Reshaping a nanobody against a peptidase A2 domain-containing protein

The starting design is a nanobody that sits against a short helix and a neighbouring strand of its target, a peptidase A2 domain-containing protein, possibly represented here by a single domain.

Target sequence: MAITFKYKSIKRPGGNIVKTPSIPITLHGNSEINIEVIALLDTGADLSVIPQDIAELLNIDLTGEKDKSRGIGGEVNIINTKISINLKKGHESYDFEIPVQVILGDGKIPVILGRKGFFDKFKITFDQANEKVSLKRHTRLNY

Starting nanobody: QVQLQESGGGLVQPGGSLRLSCAASGTSFDFRSMGWYRQAPGKERELVASITKEGLSAYAESVEGRFTISRDNVKNTLYLQMNSLKPEDTAMYYCRDFAYDSWGQGTQVTVSS

This is the structural model for those sequences.
């Protein structure tokens, strides 16, 4: 029915530990390369994001059309692409392709799952008090 | 200028093991991501294993569970531990640095029975 994950602890600069709604997913690259990562669920992100080093790890073609995105520190280069992912726990397993932005450069950012392609496939419940996130697949989105 | 030198290849029987090394020279081994590729005769060069600066690794399905990529940022060296070798692993193996788009000259691995 629903799959549930405990929040993941991360250590911030200054030594504070922060629990985040992050889930394990498998990213599938080209040439049958795959990797499990901990991805942050971010309701504020329109598109999912992966850093350049993860894209290189997956042998994703970074020679395609580049765009720019303006951030606090200036412009960053991005590549718009798609990536196949798997989300599983216990006997539940879901495979699908999502649009992503590859952020070019040396910045250390988490893998982020955004609204387009991911959130629209699940009913997602954030239970901050119990530090849990639950995902239930929507199977009747089209009539 | 960054130069990569592979070593550790050779002839081995099926089921055997080899450890490949890739020594980096130049300004710094503080590269972002690195990988091992292989190319069999008449085939395209394919990525076998990759690793980030922080040590996160990924593998092709054909080698997962048998090969282990690692790096030593103090010694500026990339490694590929190859276990349970099969004849289909026979290829020239190359190391690559993604940040500088640099390649080594390759080391031959031959697995024959």
């Amino acid at each position: 029915m629903a799959i549930t994950f405990k929040y993941k602890s991360i250590k911030r600069p200054g030594g504070n530990i922060v629990k985040t709604p992050s889930i394990p997913i498998t990213l599938h690259g080209n040439s049958e390369i795959n990797i499990e990562v901990i991805a942050l669920l971010d309701t504020g992100a329109d598109l999912s994001v992966i850093p350049q080093d993860i894209a290189e790890l997956l042998n994703i073609d970074l020679t395609g059309e580049k765009d720019k995105s303006r951030g606090i520190g200036g412009e960053v280069n991005i590549i718009n692409t798609k990536i196949s992912i798997n989300l599983k726990k216990g006997h539940e397993s879901y495979d699908f392709e999502i649009p992503v932005q590859v952020i070019l450069g040396d910045g250390k950012i988490p893998v982020i799952l955004g609204r387009k392609g991911f959130f629209d496939k699940f009913k997602i419940t954030f239970d901050q008090a119990n530090e849990k996130v639950s995902l239930k697949r929507h199977t009747r989105l089209n009539y | 200028q960054v130069q990569l030198q592979e070593s550790g290849g050779g002839l081995v029987q099926p089921g055997g093991s080899l450890r490949l090394s890739c020594a980096a020279s130049g300004t710094s081994f503080d590269f972002r991501s690195m990988g091992w590729y292989r190319q069999a005769p008449g085939k395209e060069r394919e990525l076998v294993a990759s690793i980030t600066k922080e040590g996160l690794s990924a593998y092709a399905e054909s080698v997962e569970g048998r090969f282990t990529i690692s790096r030593d940022n103090v010694k500026n060296t990339l490694y590929l531990q190859m276990n349970s070798l099969k004849p289909e692993d026979t290829a020239m193996y190359y190391c690559r640095d993604f940040a500088y788009d640099s390649w080594g000259q390759g080391t031959q691995v031959t697995v024959s029975s």

Residues are numbered sequentially along each chain, not by an antibody scheme. Every structure and outcome here is a computer prediction, and none has been checked by experiment.

The target's helix presents Asp53, Glu56 and Leu57, and its strand presents Ile33 and Ile35. The nanobody's CDR1 and CDR3 loops meet the acidic Glu56, CDR2 covers the hydrophobic Leu57 and Ile35, and the framework reaches Glu32, Ile33 and Asn59. All substitutions are in the nanobody. Each mutant is compared with the parent sequence, meaning the best design so far.

What happens when Ser33→Tyr, Ser57→Trp and Phe98→Tyr are made together? Ser33 in CDR1 hydrogen-bonds to target Glu56, Phe98 in CDR3 packs against the same residue, and Ser57 in CDR2 grazes target Ile35 and Leu57. The result is a large predicted loss, with no reliable binding pose. Two small serines become bulky aromatics, so crowding is plausible, but no single substitution can be blamed.

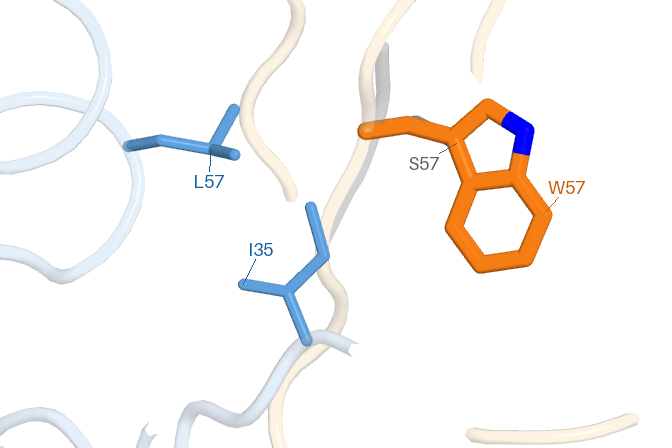
Ser57→Trp overlaid on the parent pose near target Ile35 and Leu57, with the old side chain gray, the new one orange and target residues blue. These views use one predicted model apiece and draw its polar contacts as dashes; the discussion ignores those that don't recur across predictions.

How does Ser57→Thr fare alone? The serine only brushes target Ile35 and Leu57. The prediction is essentially unchanged, and the parent sequence stays. Threonine makes the same glancing contacts, so its extra methyl group seems to find little to do.

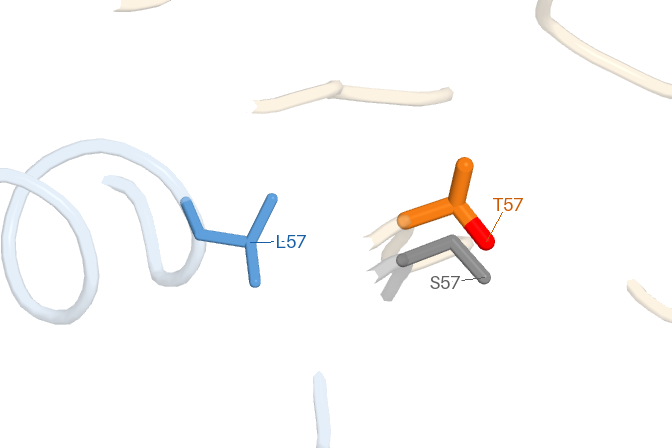
Ser57→Thr beside target Leu57.

What does Arg32→Ser do? This CDR1 arginine forms salt bridges with target Glu56 and Asp106, hydrogen-bonds to the backbone of Gly105 and packs against Gln52, though it also lies near the target's positive Lys108. The mutant shows a predicted loss and has no dependable pose. Serine is short and uncharged, and in this sequence probably nothing makes up for the missing salt bridges.

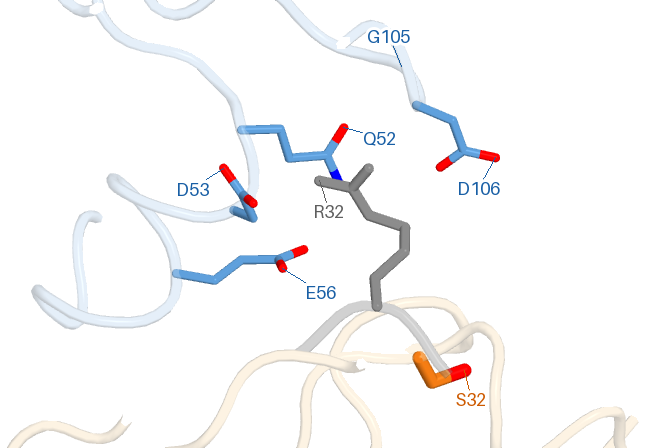
Arg32→Ser with target Gln52, Asp53, Glu56, Gly105 and Asp106.

What about Thr52→Asn in CDR2? The threonine rests against Asp53 and Leu57 on the target helix. This is a predicted gain, and the mutant becomes the parent sequence. Asn52 hydrogen-bonds to target Asp53 while still touching Leu57, and framework Tyr37 now packs against target Asn59. The amide likely suits this spot because it can reach the carboxylate and donate a hydrogen bond.

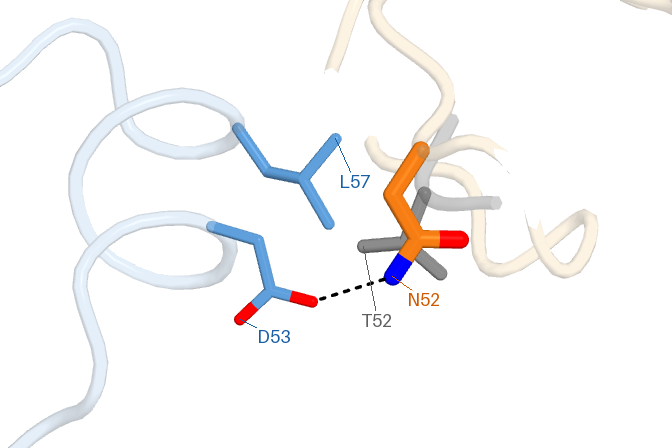
Thr52→Asn next to target Asp53 and Leu57.

How do Arg32→Gln, Asn52→Glu and Tyr59→Lys work in combination? Arg32 forms a salt bridge with target Asp106, Asn52 bonds to target Asp53, and Tyr59 in CDR2 skims target Glu32, Ile33 and Asn34. A large predicted loss follows, and the complex cannot be modelled with confidence. Glu52 would put a negative charge beside an aspartate just as the arginine's positive charge disappears. Either could hurt, but this mutant does not separate the three effects.

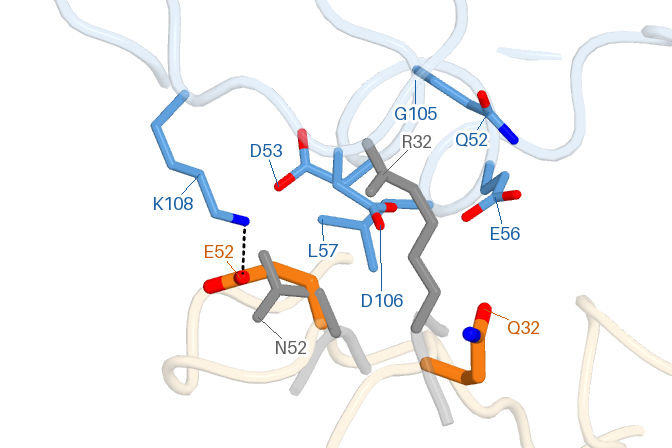
Asn52→Glu and Arg32→Gln among target residues including Asp53, Glu56, Leu57 and Asp106.

What comes of Phe29→Leu? This CDR1 phenylalanine has no lasting contact with the target. The predicted loss is large. Leucine makes no steady contact either, yet Tyr37 loses its hold on target Asn59 and Asn52 loses its hydrogen bond to target Asp53. The ring may support the loop's shape from within, although the contacts do not reveal the cause.

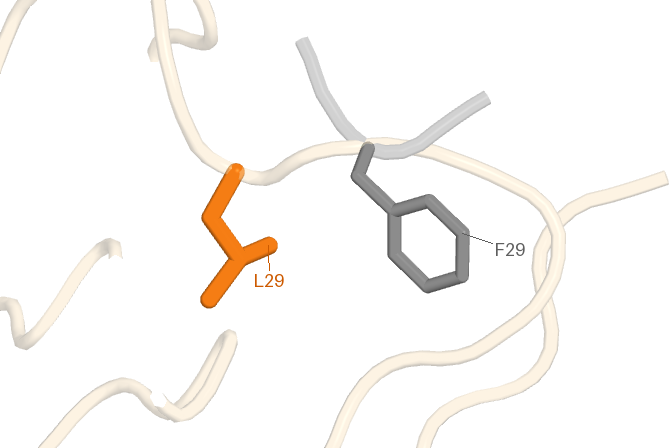
Phe29→Leu with the parent nanobody overlaid on the new pose and no target residue near enough to draw.

How does the interface respond to Ala58→Tyr? The CDR2 alanine packs against Ile35 on the target strand. The mutant suffers a large predicted loss and finds no trustworthy pose. A methyl group probably fills the available space, leaving no room for a ring.

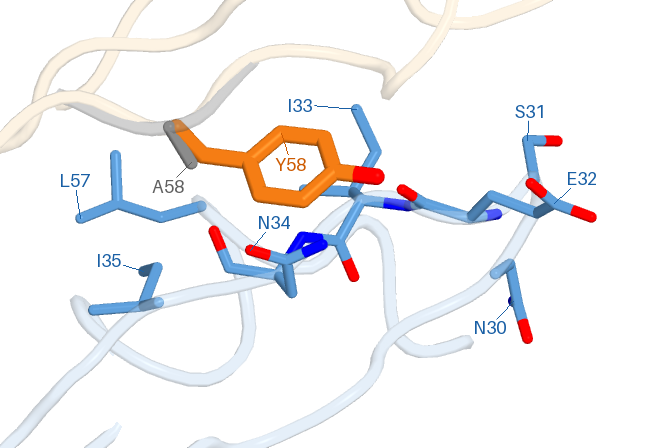
Ala58→Tyr overlaid on the parent pose, with target Asn30 through Ile35 and Leu57.

What is the effect of Ala99→Lys? The alanine, in CDR3, does not steadily touch the target. The substitution brings a predicted gain and joins Asn52 in the parent sequence. Lys99 just reaches target Asp106, and framework Glu61 now packs against target Glu32. A positive charge near this acidic surface may help, but so faint a contact explains the gain only partly.

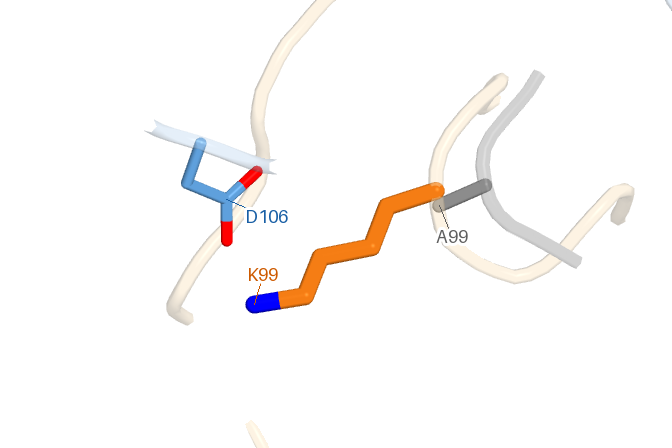
Ala99→Lys near target Asp106.

And Ser33→Lys? The serine packs against target Glu56 and hydrogen-bonds to it. Here the prediction is a large loss, with no convincing pose. Although lysine complements the glutamate's charge, it is probably too long for this close approach, a size problem that tyrosine at the same position would share.

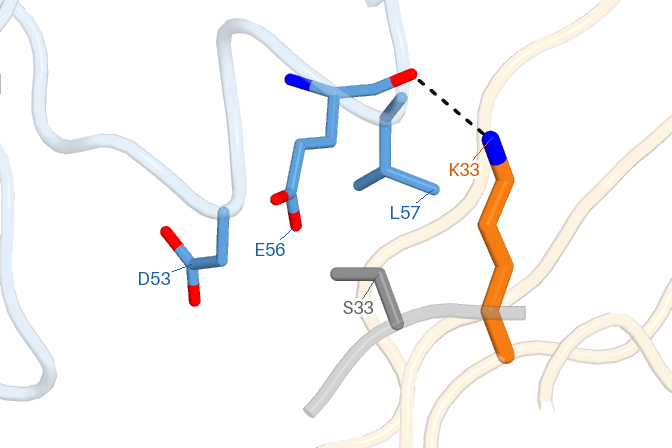
Ser33→Lys facing target Asp53, Glu56 and Leu57.

What follows from Leu56→Tyr? This CDR2 leucine lies against target Ile35 and Leu57. It proves a large predicted loss. Tyrosine keeps target Ile35 and reaches Val37 and Ile54, but gives up Leu57. Ser33 gains a hydrogen bond to the backbone of target Asp53, while Glu61 stops packing against target Glu32. The new contacts apparently cannot replace leucine's fit against the helix.

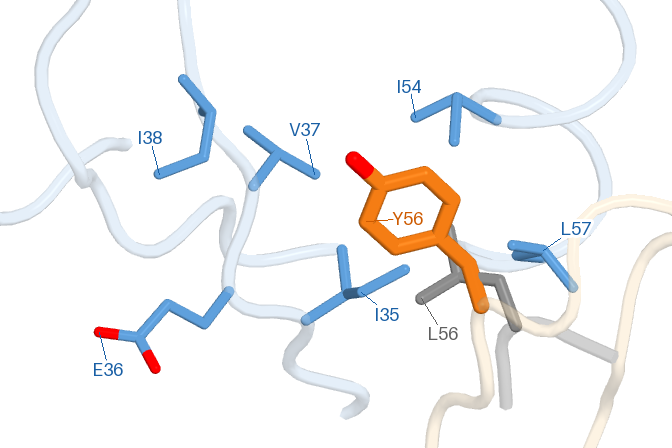
Leu56→Tyr among target residues including Ile35, Val37, Ile54 and Leu57.

What do Arg32→Asn, Tyr59→Lys and Phe98→Asn do together? Arg32 now forms salt bridges with target Glu56 and Asp106, Tyr59 skims the target from Glu32 to Asn34, and Phe98 packs against target Glu56. They produce a large predicted loss. Lys59 makes a backbone-to-backbone hydrogen bond with target Asn34 and Leu56 picks up target Ile54, but neither asparagine holds a contact. Ser33 also lets go of target Glu56, and Tyr37 loses its bond to target Asn59. Stripping Glu56 of its partners is a likely cause, though the substitutions cannot be judged individually.

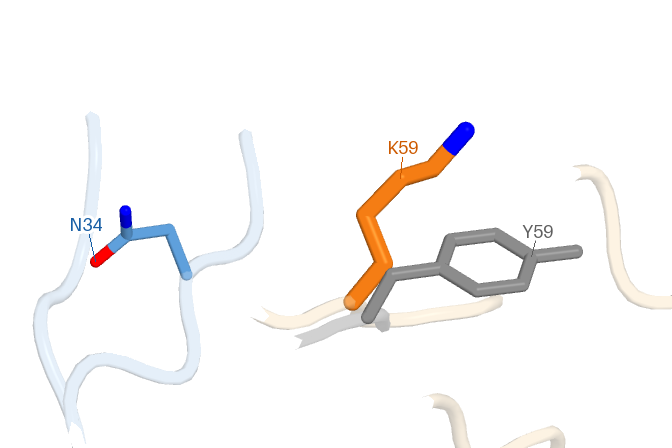
Tyr59→Lys alongside target Asn34.

Where does Ser50→Val lead? The CDR2 serine packs against target Leu57 and hydrogen-bonds to its backbone. The outcome is a large predicted loss, and the pose becomes uncertain. Valine has no hydroxyl to make that bond, and its extra bulk may keep the helix at a distance.

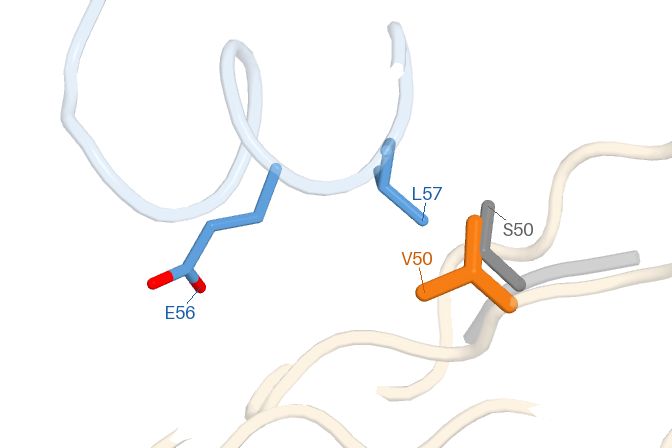
Ser50→Val beside target Glu56 and Leu57.

What difference does Tyr59→Leu make? The tyrosine lightly touches target Glu32, Ile33 and Asn34. There is no appreciable predicted change, so the parent sequence keeps tyrosine. Leucine brushes the same residues, although Ala58 no longer packs against target Leu57. The aromatic ring seems to contribute little here.

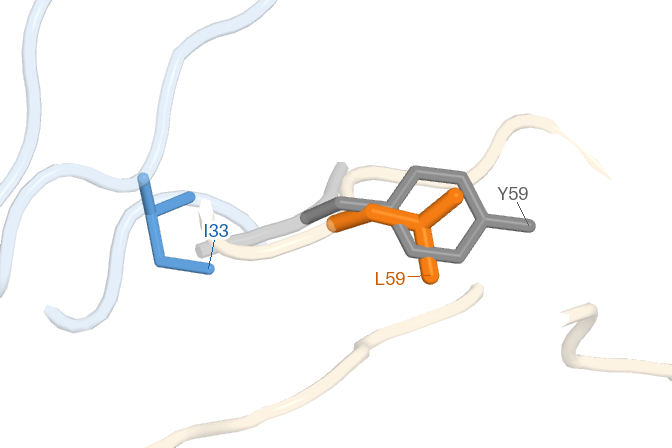
Tyr59→Leu near target Ile33.

How does Leu56→Trp compare with the parent sequence? The leucine again starts against target Ile35 and Leu57. Tryptophan gives a large predicted loss. It leaves both residues for target Val37 and Ile54, and Glu61's packing on target Glu32 disappears. Both aromatics tried here abandon target Leu57, which suggests that shape matters as well as hydrophobicity.

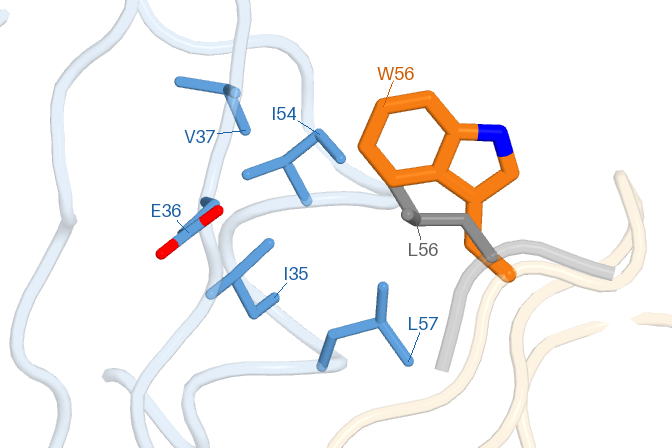
Leu56→Trp with target residues including Ile35, Val37, Ile54 and Leu57.

What about Ser50→Leu? The serine's hydroxyl is bonded to the backbone of target Leu57. This too is a large predicted loss. Leucine still packs against that residue but cannot make the bond, and the framework hydrogen bonds from Tyr37 to target Asn59 and from Glu61 to target Glu32 also vanish. Together with valine, it points to a need for a small hydrogen-bonding side chain.

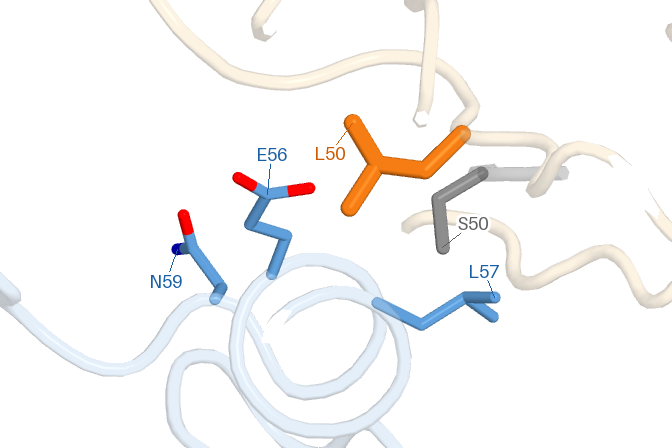
Ser50→Leu near target Glu56, Leu57 and Asn59.

What happens with Arg32→Ser, Ser33→Thr and Lys53→Ser combined? Arg32 has salt bridges to target Glu56 and Asp106, Ser33 hydrogen-bonds to target Glu56, and Lys53 in CDR2 has no steady partner. The combination yields a predicted gain, and all three enter the parent sequence. Thr33 keeps the hydrogen bond and adds packing against target Leu57, while neither new serine makes a lasting contact. The nanobody's Glu54 also no longer sits close to the like-charged target Asp53. Threonine's methyl group and the eased repulsion may both help, but no substitution can take the credit alone. Arg32→Ser was a predicted loss in the starting design, so its effect may depend on the surrounding sequence.

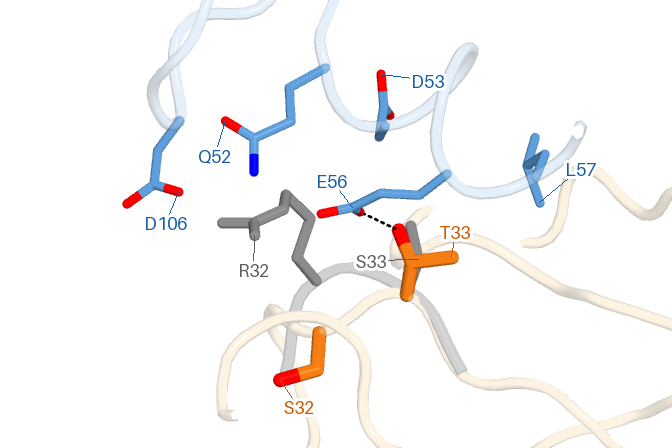
Ser33→Thr and Arg32→Ser with target Gln52, Asp53, Glu56, Leu57 and Asp106.

What does Phe31→Gly change? This CDR1 phenylalanine makes no consistent contact with the target. The prediction holds about level, and the parent sequence is retained. Glycine makes no contact either. Unlike Phe29, this ring appears dispensable, so lack of contact alone does not tell us which residues can go.

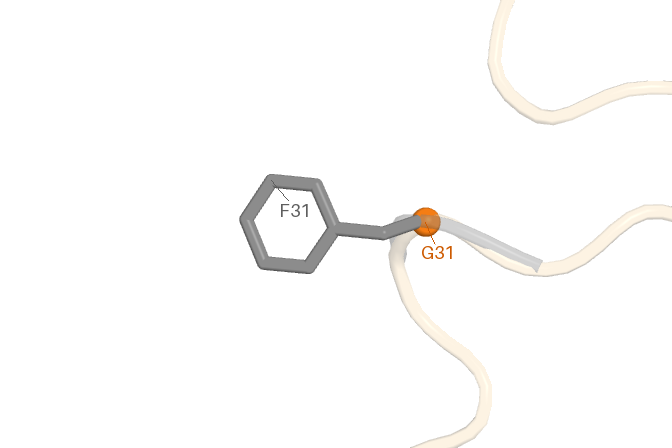
Phe31→Gly, with no target residue close enough to show.

How do Asn52→Ser, Tyr59→Phe and Phe98→Leu fare as a set? Asn52 bonds to target Asp53 and packs against it and Leu57, Tyr59 grazes target Glu32 to Asn34, and Phe98 rests on target Glu56. The mutant takes a large predicted loss. Phe59 and Leu98 keep their predecessors' contacts, but Ser52 touches only target Leu57. Tyr37 gains packing against target Asn59, while Ala58 loses target Leu57. The missing bond to Asp53 is a reasonable suspect, though the other substitutions may contribute.

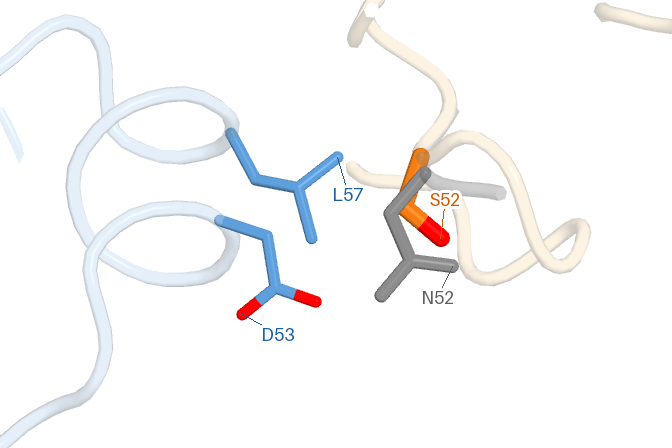
Asn52→Ser beside target Asp53 and Leu57.

The best design overall carries Arg32→Ser, Ser33→Thr, Thr52→Asn, Lys53→Ser and Ala99→Lys. It represents a large predicted gain over the start, and its interface is modelled with confidence.

Final nanobody: QVQLQESGGGLVQPGGSLRLSCAASGTSFDFSTMGWYRQAPGKERELVASINSEGLSAYAESVEGRFTISRDNVKNTLYLQMNSLKPEDTAMYYCRDFKYDSWGQGTQVTVSS

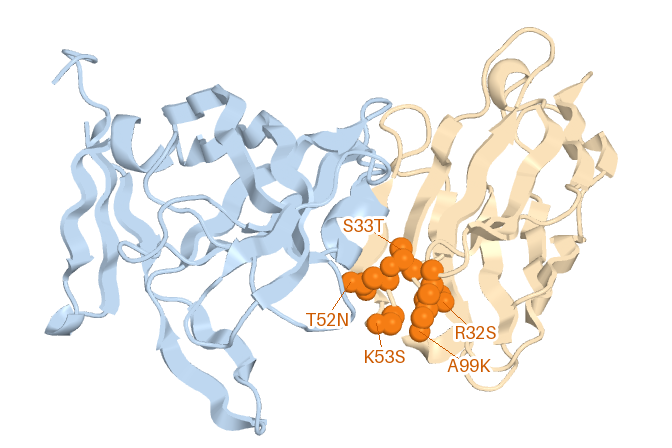
The final complex, with the target pale blue, the nanobody pale orange and side chains that differ from the start as orange spheres.

The predictions favor a binder that fits closely around target Leu57 and offers hydrogen bonds to the acidic residues beside it. That means serine at nanobody position 50 for the backbone of target Leu57, asparagine at 52 for target Asp53, and a small hydroxyl side chain, threonine or serine, at 33 for target Glu56, against which Phe98 also packs. Leucine at 56 and alanine at 58 suit the hydrophobic patch formed by target Leu57 and Ile35. In the framework, Tyr37 and Leu47 hold target Asn59 and Ile33, and Glu61 bonds to target Glu32 through the backbone, though none of these three was varied.

Lysine at nanobody position 99 is favored despite its minimal contact, and Phe29 is worth keeping. Positions 31, 57 and 59 tolerate the single substitutions tried, while Arg32 proves replaceable only alongside other changes. The predictions argue against long or bulky side chains at 33 and 58, aromatics at 56, hydrophobic replacements at 50 and, less certainly, a negative charge facing target Asp53.